A tyrosine on a strand of the target nuclease sat in the middle of this binding site, met by a leucine and a methionine from the starting nanobody's CDR3 loop. Around it lay hydrophobic helix surfaces, charged side chains and the target's C-terminal tail.

Target nuclease: MRESKIERDFCKYATKSGCIAYKFSSPARRGVPDRLIVCPNGVSFFIEFKNETGNLSVMQLREIQKLRDRGQRVYVCDHKGQAETILDLELTGAV

Starting nanobody: QVQLVESGGGLAQAGGSLRLSCAASGRTFSNYTMAWFRQPPGKEREFVAAGNRRDGSTYYADSVKGRFTISRDNAKNTVYLQMNSLKPEDTAVYYCAADLYSPGKDAVDYMYWGQGTQVTVSS

Here is the predicted structure of the unmutated complex.
């Protein structure tokens, strides 16, 4: 599966910050977010990367909502600076 | 976690005005961009307006430009939607939404949502 430059650059940033950026998949479910980010001190969250001209599928929208309904933080990002800022805020507990 | 509560909805005549409020509570909210969406009867939720916290820029749907104004009172952690020159097509449930970074125009871009406030504009 191809990942965008934005996703690849973010994963490098996350690794430098002490996190693991798992490619997230579920064999039985379509539309799960692109990445699960696992960071020190029990911090974790999901990121879905959206290109600037792309829309999310109905299945993706539904899965994101299901995760959010269960209290999970799921971010939808369309550029690197956005994702890096989110990670920084997550690591400081400012979310 | 951020909690959002809308208020100020109600019944208005065409050409009238209403001011919606969205009070944000919970932990650190200062980093959040705030937006308004609406859901007209029988239609999907649609973008209305957003205010980018970081640079203060504002964005509006074409259908409300020049009539609606989004603003923020930082001391009260409250966002407003001033709705002037109301039209019957503005009838909808209005939702306040929040996200950590940039103002997107899609509902999925926003992680936190209020319960909504009804606005009804009679002809």
């Amino acid at each position: 599966m191809r990942e965008s430059k934005i996703e690849r650059d973010f994963c490098k940033y996350a690794t430098k910050s002490g996190c693991i950026a798992y490619k997230f998949s579920s064999p039985a479910r379509r539309g799960v977010p692109d990445r699960l980010i696992v960071c020190p001190n029990g911090v974790s969250f999901f990121i879905e990367f959206k290109n600037e001209t792309g829309n999310l599928s109905v299945m993706q929208l539904r899965e994101i909502q299901k995760l959010r309904d269960r209290g999970q933080r799921v971010y939808v990002c369309d550029h690197k600076g956005q994702a890096e800022t989110i990670l920084d805020l997550e690591l400081t507990g400012a979310v | 976690q951020v909690q959002l509560v809308e208020s100020g909805g109600g019944l208005a005549q065409a050409g009238g005005s209403l001011r919606l409020s969205c009070a944000a509570s919970g932990r650190t909210f200062s980093n959040y961009t705030m937006a308004w969406f609406r859901q007209p009867p029988g239609k999907e939720r649609e973008f209305v307006a957003a205010g980018n916290r970081r640079d203060g820029s504002t964005y509006y749907a074409d259908s409300v430009k020049g009539r609606f104004t989004i603003s923020r009172d930082n001391a009260k952690n409250t966002v407003y939607l001033q709705m002037n020159s109301l039209k019957p097509e503005d009838t909808a449930v209005y939702y306040c939404a929040a996200d950590l970074y940039s103002p997107g125009k899609d509902a999925v871009d926003y992680m936190y949502w209020g319960q909504g406030t009804q606005v009804t504009v009679s002809s």

All structures and outcomes here were computed by a predictive model, not measured, and real binding may differ. Residues are numbered sequentially along each chain rather than by an antibody scheme, and swaps are always in the nanobody.

Round one combined N31I, R54K, D109A and M111P. The binder's N31 and R54 only grazed the target, while D109 formed a salt bridge with target K50, and M111 lay against target R68, R73, V74 and that central tyrosine, Y75. Predicted affinity fell sharply, and no reliable complex emerged. Losing the charge pair and constraining the backbone with proline may both have hurt.

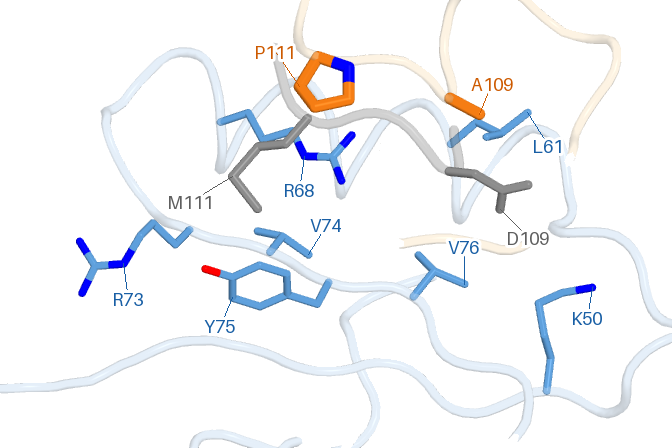
M111P and D109A near target K50, R68 and Y75, with old side chains gray, new ones orange and target residues blue. Here and below, any dashes link polar atoms that lie close in one sampled model; the text follows the consensus of the predictions, so the two can differ.

Round two tried D99T, L100V, Y101R and M111W. D99 had no stable partner, L100 nestled against target Y75, L89 and V95, Y101 met target H79, Q82 and T85, and M111 covered the strand. The calculation strongly disfavored the set and could not place it with confidence. Reshaping so much of the hydrophobic contact probably spoiled the fit.

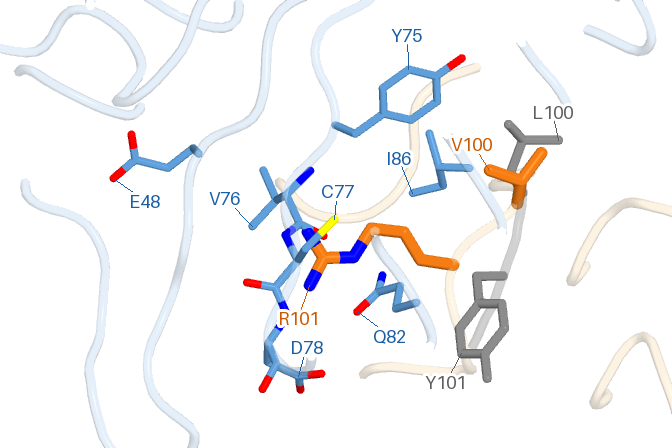
Y101R and L100V overlaid on the earlier pose, near target Y75, Q82 and I86.

Round three brought T28Y, N52S, D109H and M111Q. T28 touched target A94, N52 had no lasting contact, and D109 and M111 held the salt bridge and the strand. Predicted affinity rose, making this the working design.

Y28 spread across target G93, A94 and V95, and H109 hydrogen-bonded to the backbone of target V76. Q111 hydrogen-bonded to target R68 and the backbone of Q72 and V74. Together these gains apparently outweighed losing the salt bridges from D109 and D106 to target K50.

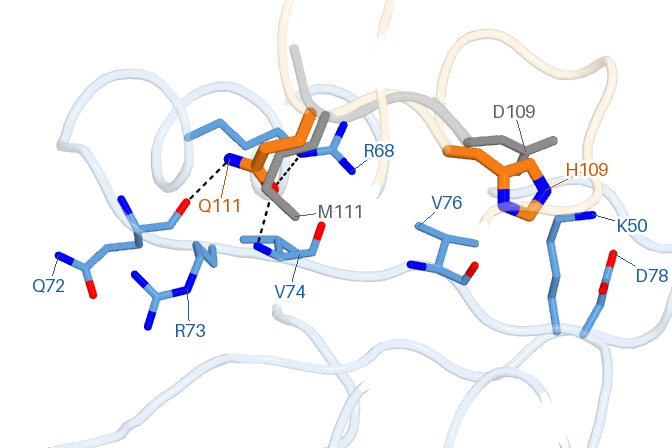
M111Q and D109H beside target K50, R68, Q72, V74 and V76.

In round four came Y32V, P103Y, H109T and Y110Q. Y32 and P103 brushed target V95 and Q82 respectively, H109 held target V76, and the backbone of Y110 hydrogen-bonded to target R68. Binding was predicted to be far weaker. With no dependable pose, contacts could not explain why.

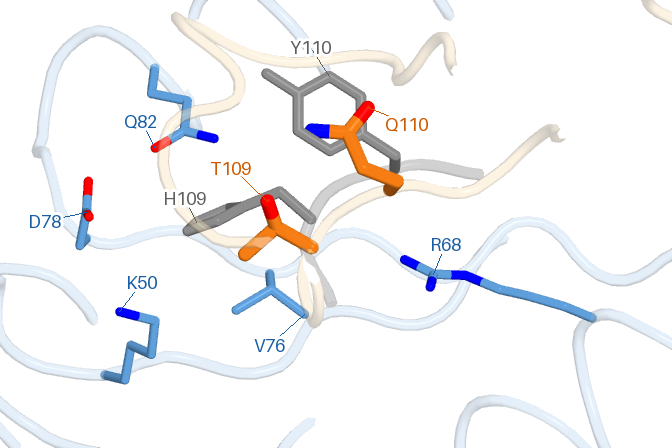
H109T and Y110Q overlaid on the earlier pose, near target R68 and V76.

Round five tested N31D, L100I, H109N and Y112D. N31 now touched target L89 and bonded to the backbone of A94, while L100 sat among target Y75, I86, L89 and V95. H109 held target V76, and Y112 skimmed target R73. Predicted affinity was much lower and the binding mode uncertain. Isoleucine branches closer to the backbone than leucine and may have fitted poorly, though the added negative charges were also suspects.

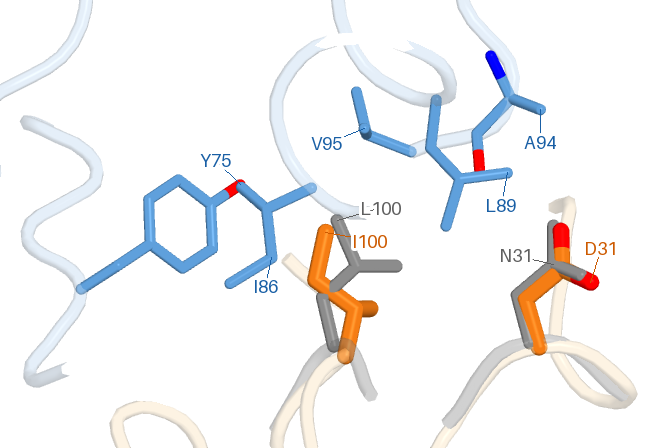
L100I and N31D overlaid on the earlier pose, near target Y75, L89 and A94.

Round six paired Y28T with S102G. Y28 covered the target's tail, and S102 lightly touched target Q82. The pair was predicted to bind more weakly. T28 bonded to the backbone of target A94 but packed against that residue alone, and G102 made no lasting contact. Broad coverage of the tail may be worth more than a hydrogen bond, although glycine could also have loosened CDR3.

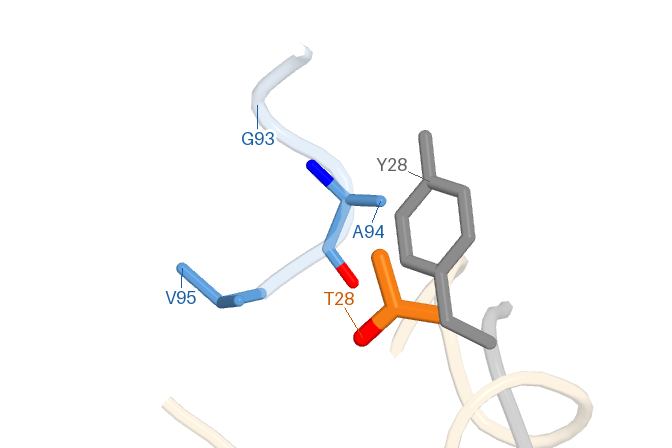
Y28T beside target G93, A94 and V95.

Y28L, Y32F, D99A and Y110H made up round seven. Y28 lay on the tail, Y32 and D99 grazed target V95 and Y75, and Y110 made its backbone bond to target R68. The swaps were predicted to be very harmful. No trustworthy pose remained to show which mattered.

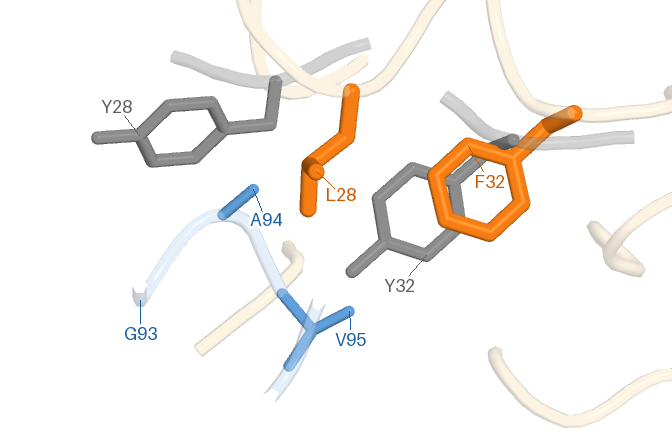
Y28L and Y32F near target G93, A94 and V95.

Round eight introduced T33S, D99G, P103A and D106E. T33 had no steady partner, and the others made only glancing contact with target Y75, Q82 and K50, respectively. Predicted affinity rose sharply, and all four swaps joined the working design.

The new residues hardly engaged the target, but their neighbors shifted. S102 settled against target Q82, V108 against target I64 and Q111 against target Y75, while H109 and Q111 gave up hydrogen bonds to the target's backbone. Adding glycine and removing proline perhaps let CDR3 seat itself better.

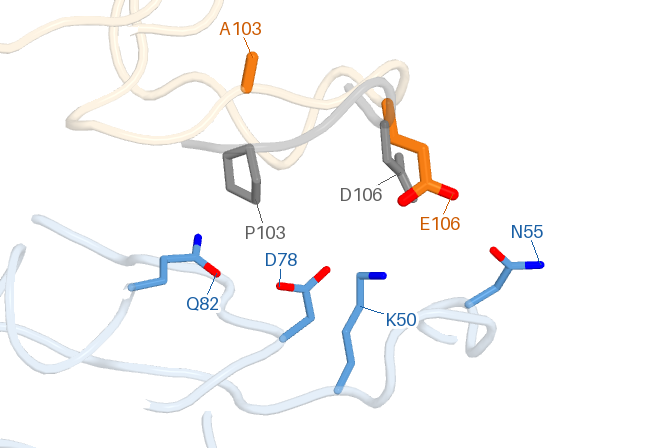
D106E and P103A near target K50, N55 and Q82.

Round nine made the swaps R54K, L100Q, Y101N and Y110R. R54 hydrogen-bonded to target H79, L100 occupied its hydrophobic patch, Y101 leaned on target Q82 and T85, and Y110 kept its backbone bond. The calculation heavily disfavored this variant and left its placement unresolved. Polar amides were plausibly poor substitutes for leucine and an aromatic ring.

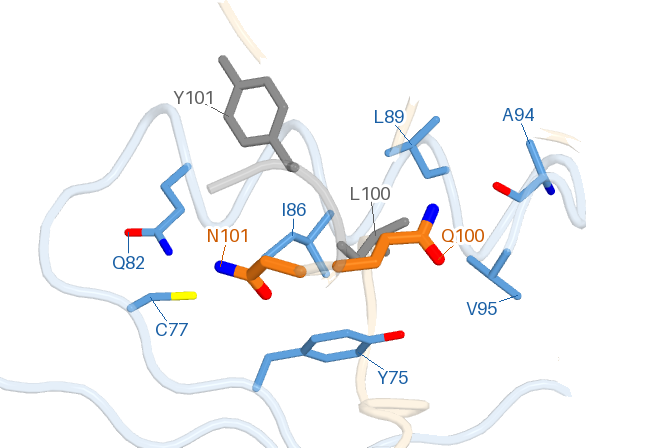
Y101N and L100Q overlaid on the earlier pose, near target Y75, Q82 and L89.

Round ten combined Y28L, Y32R, L100I and Y110I. Y28 rested on target G93 and A94, and Y32 on target V95, with L100 and Y110 engaged as before. Predicted affinity dropped steeply, with no convincing complex. Removing aromatic surface beside the tail, and adding charge there, may have contributed.

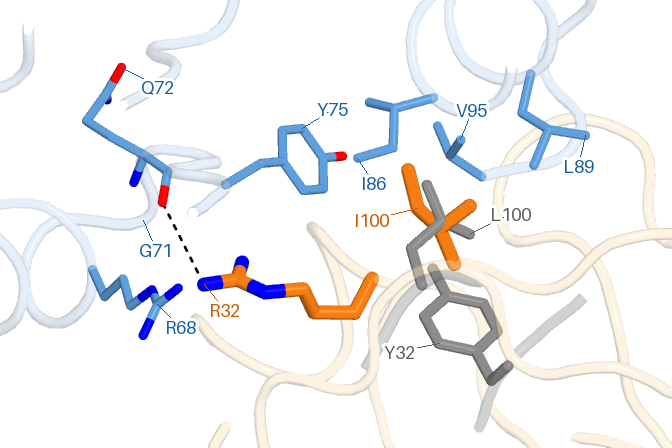
L100I and Y32R with target Y75, I86, L89 and V95.

Round eleven paired N31F with H109Y. N31 touched target L89 and bonded to the backbone of A94, while H109 lay against target V76. The variant was predicted to bind far more weakly. F31 kept the packing but lost the bond, Y109 turned to hydrogen-bond with target K50 and D78, and L100 lost touch with target V95. The new polar contacts seemingly could not offset a looser hold on the tail.

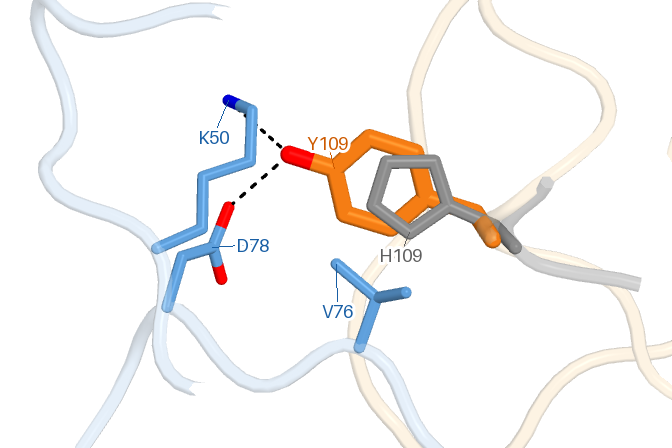
H109Y with target K50, V76 and D78.

Round twelve tried Y28T, E106G, H109D and Q111M. Y28 lay on the tail, E106 skimmed target K50 and N55, and H109 and Q111 rested on target V76 and Y75. Predicted affinity was far lower. D109 restored the salt bridge and M111 still met target Y75, but T28 covered less of the tail. It bonded to the backbone of target A94, while N31 lost its own bond there. A poorer fit at the tail was again a plausible cause.

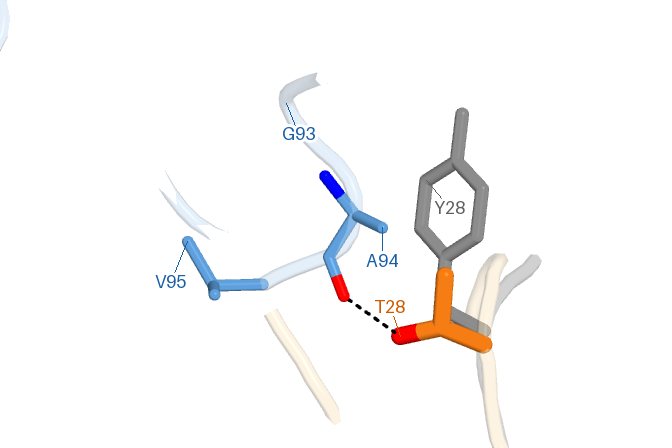
Y28T against target G93, A94 and V95.

Y28S, N31G, Y101I and Y110G followed in round thirteen. Y28 and N31 held the tail, Y101 met target Q82 and T85, and the Y110 backbone bonded to target R68. The set was predicted to be severely harmful, and its pose was unreliable. Shrinking all four side chains probably removed too much packing.

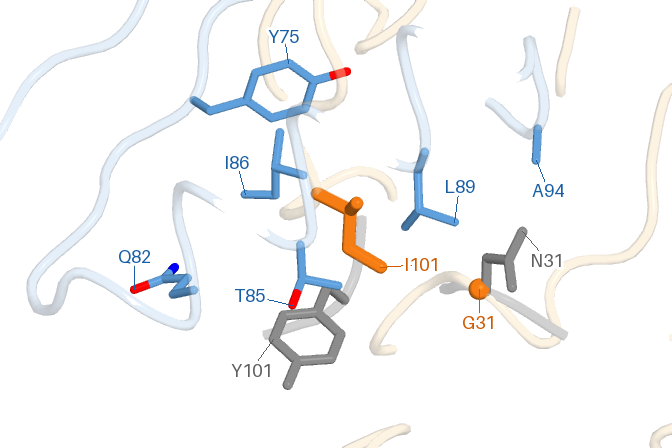
Y101I and N31G overlaid on the earlier pose, near target Q82, T85, L89 and A94.

Round fourteen paired R54L with S102A. R54 lay against target H79 and hydrogen-bonded to it, while S102 touched target Q82. The pair was predicted to bind more tightly and entered the working design. L54 packed against target H79 and Q82, A102 eased away, and Y101 gained a backbone hydrogen bond to target Q82. A compact hydrophobic side chain may suit this spot because even histidine and glutamine offer flat or carbon-rich surfaces.

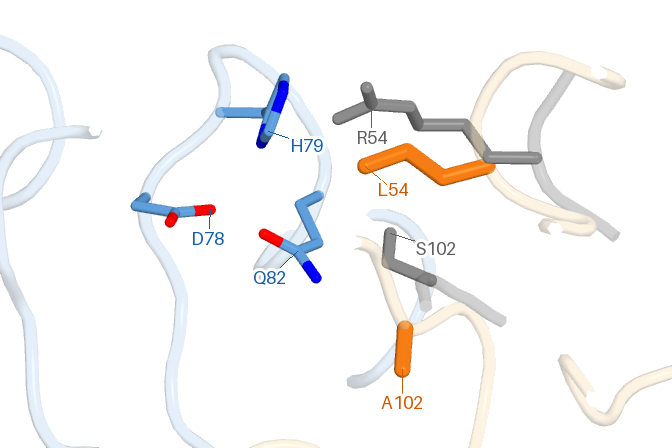
R54L and S102A beside target H79 and Q82.

Round fifteen brought N31V, A102L, H109E and Y110F. N31 held the tail and H109 met target V76, while A102 and Y110 only brushed target Q82 and R68. Predicted affinity fell a long way, leaving no credible pose. Valine's inability to make a side-chain hydrogen bond was one possible factor.

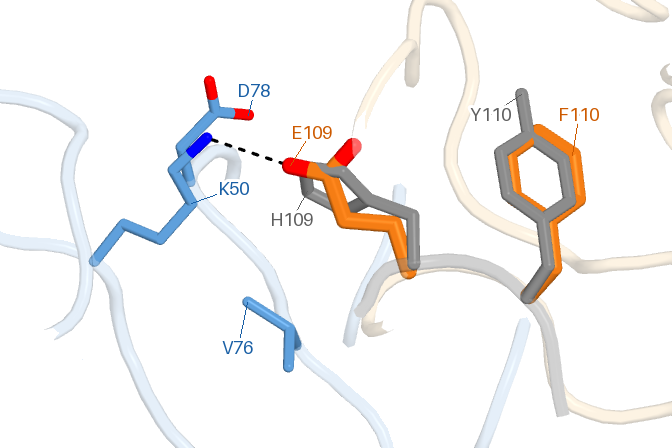
H109E and Y110F with target K50, V76 and D78.

Round sixteen tested Y28F, N31S, A103L and E106P. Y28 and N31 gripped the tail, A103 grazed target H79 and Q82, and E106 grazed target K50 and N55. The calculation strongly disfavored the result. F28 lost target V95, S31 lost target L89, and both L54 and Q111 lost their packing. The binder's K105 gained a salt bridge to target D78, among other new polar contacts, but these apparently did not compensate.

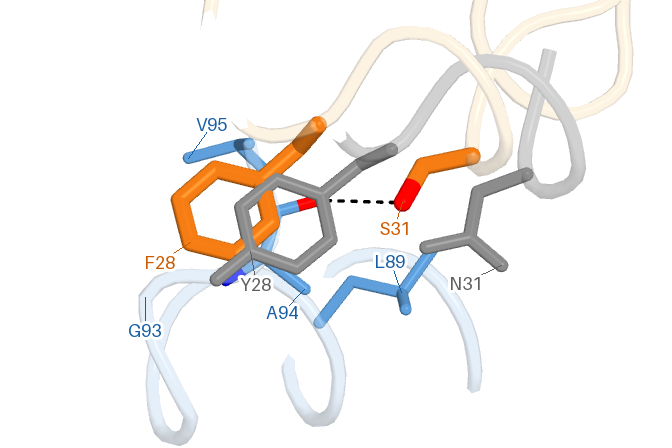
Y28F and N31S beside target L89, G93, A94 and V95.

In round seventeen came Y28F, A103P, V108S and Y110F. Y28 covered the tail, A103 and Y110 made light contact, and V108 sat among target L56, L61, I64 and V76. Binding was predicted to be much weaker, with no settled pose. Putting a small polar serine in that hydrophobic cluster was a likely cost.

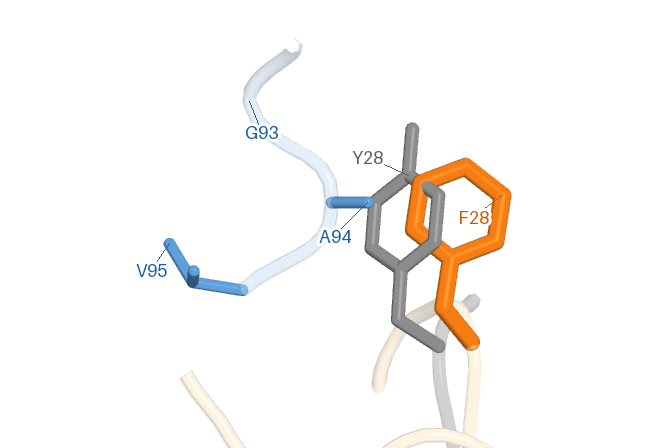
Y28F overlaid on the earlier pose, near target G93, A94 and V95.

Round eighteen paired L100W with Y110W. L100 filled the patch beside target Y75, and Y110 skimmed target R68. Predicted affinity was far lower, and the nanobody could not be placed reliably. Tryptophan may have been too bulky at either position.

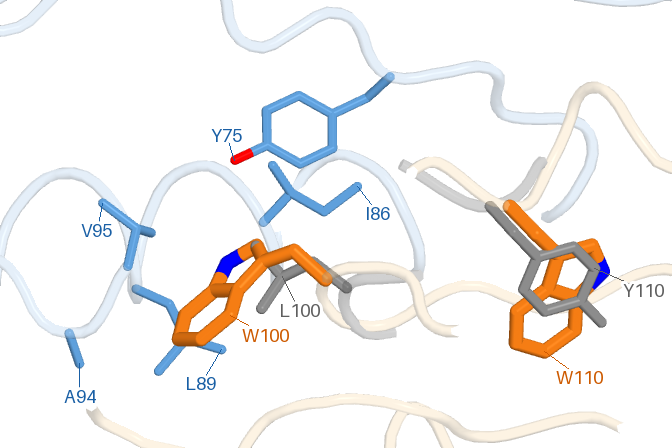
L100W and Y110W with target Y75, I86, L89 and V95.

The best design was therefore the one from round fourteen, with predicted affinity far above the start and a confidently modelled interface. It carried T28Y, T33S, N52S, R54L, D99G, S102A, P103A, D106E, D109H and M111Q.

Final nanobody: QVQLVESGGGLAQAGGSLRLSCAASGRYFSNYSMAWFRQPPGKEREFVAAGSRLDGSTYYADSVKGRFTISRDNAKNTVYLQMNSLKPEDTAVYYCAAGLYAAGKEAVHYQYWGQGTQVTVSS

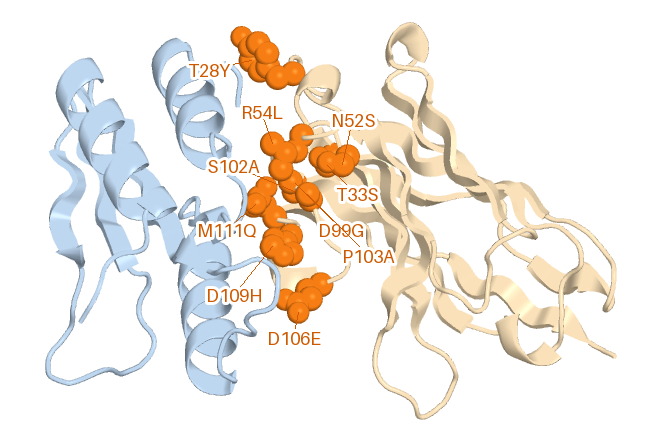
The final complex, with the target pale blue, the binder pale orange and side chains that differ from the start as orange spheres.

For this target, the predictions favored well-fitted packing, anchored by aliphatic side chains: binder L100 against target Y75, I86, L89 and V95, and binder V108 against target L56, L61, I64 and V76. At the target's tail they preferred a broad aromatic residue, Y28, beside a small hydrogen-bonding one, N31. Binder L54 and Y101 supplied hydrophobic and aromatic surface around target H79, Q82 and T85, while the polar H109 and Q111 lay along the strand. Small residues at binder positions 99, 102 and 103 accompanied predicted gains.

The calculations disfavored variants that gave up packing while gaining salt bridges to target K50 or D78. They also disfavored every variant that replaced binder N31, L100, Y101, V108 or Y110, even though Y110 made little side-chain contact and may instead support the loop. Because swaps always came in groups, these preferences remain inferences, but they point toward keeping the hydrophobic anchors at their size and shape, keeping polar groups out of them, and leaving the tail covered.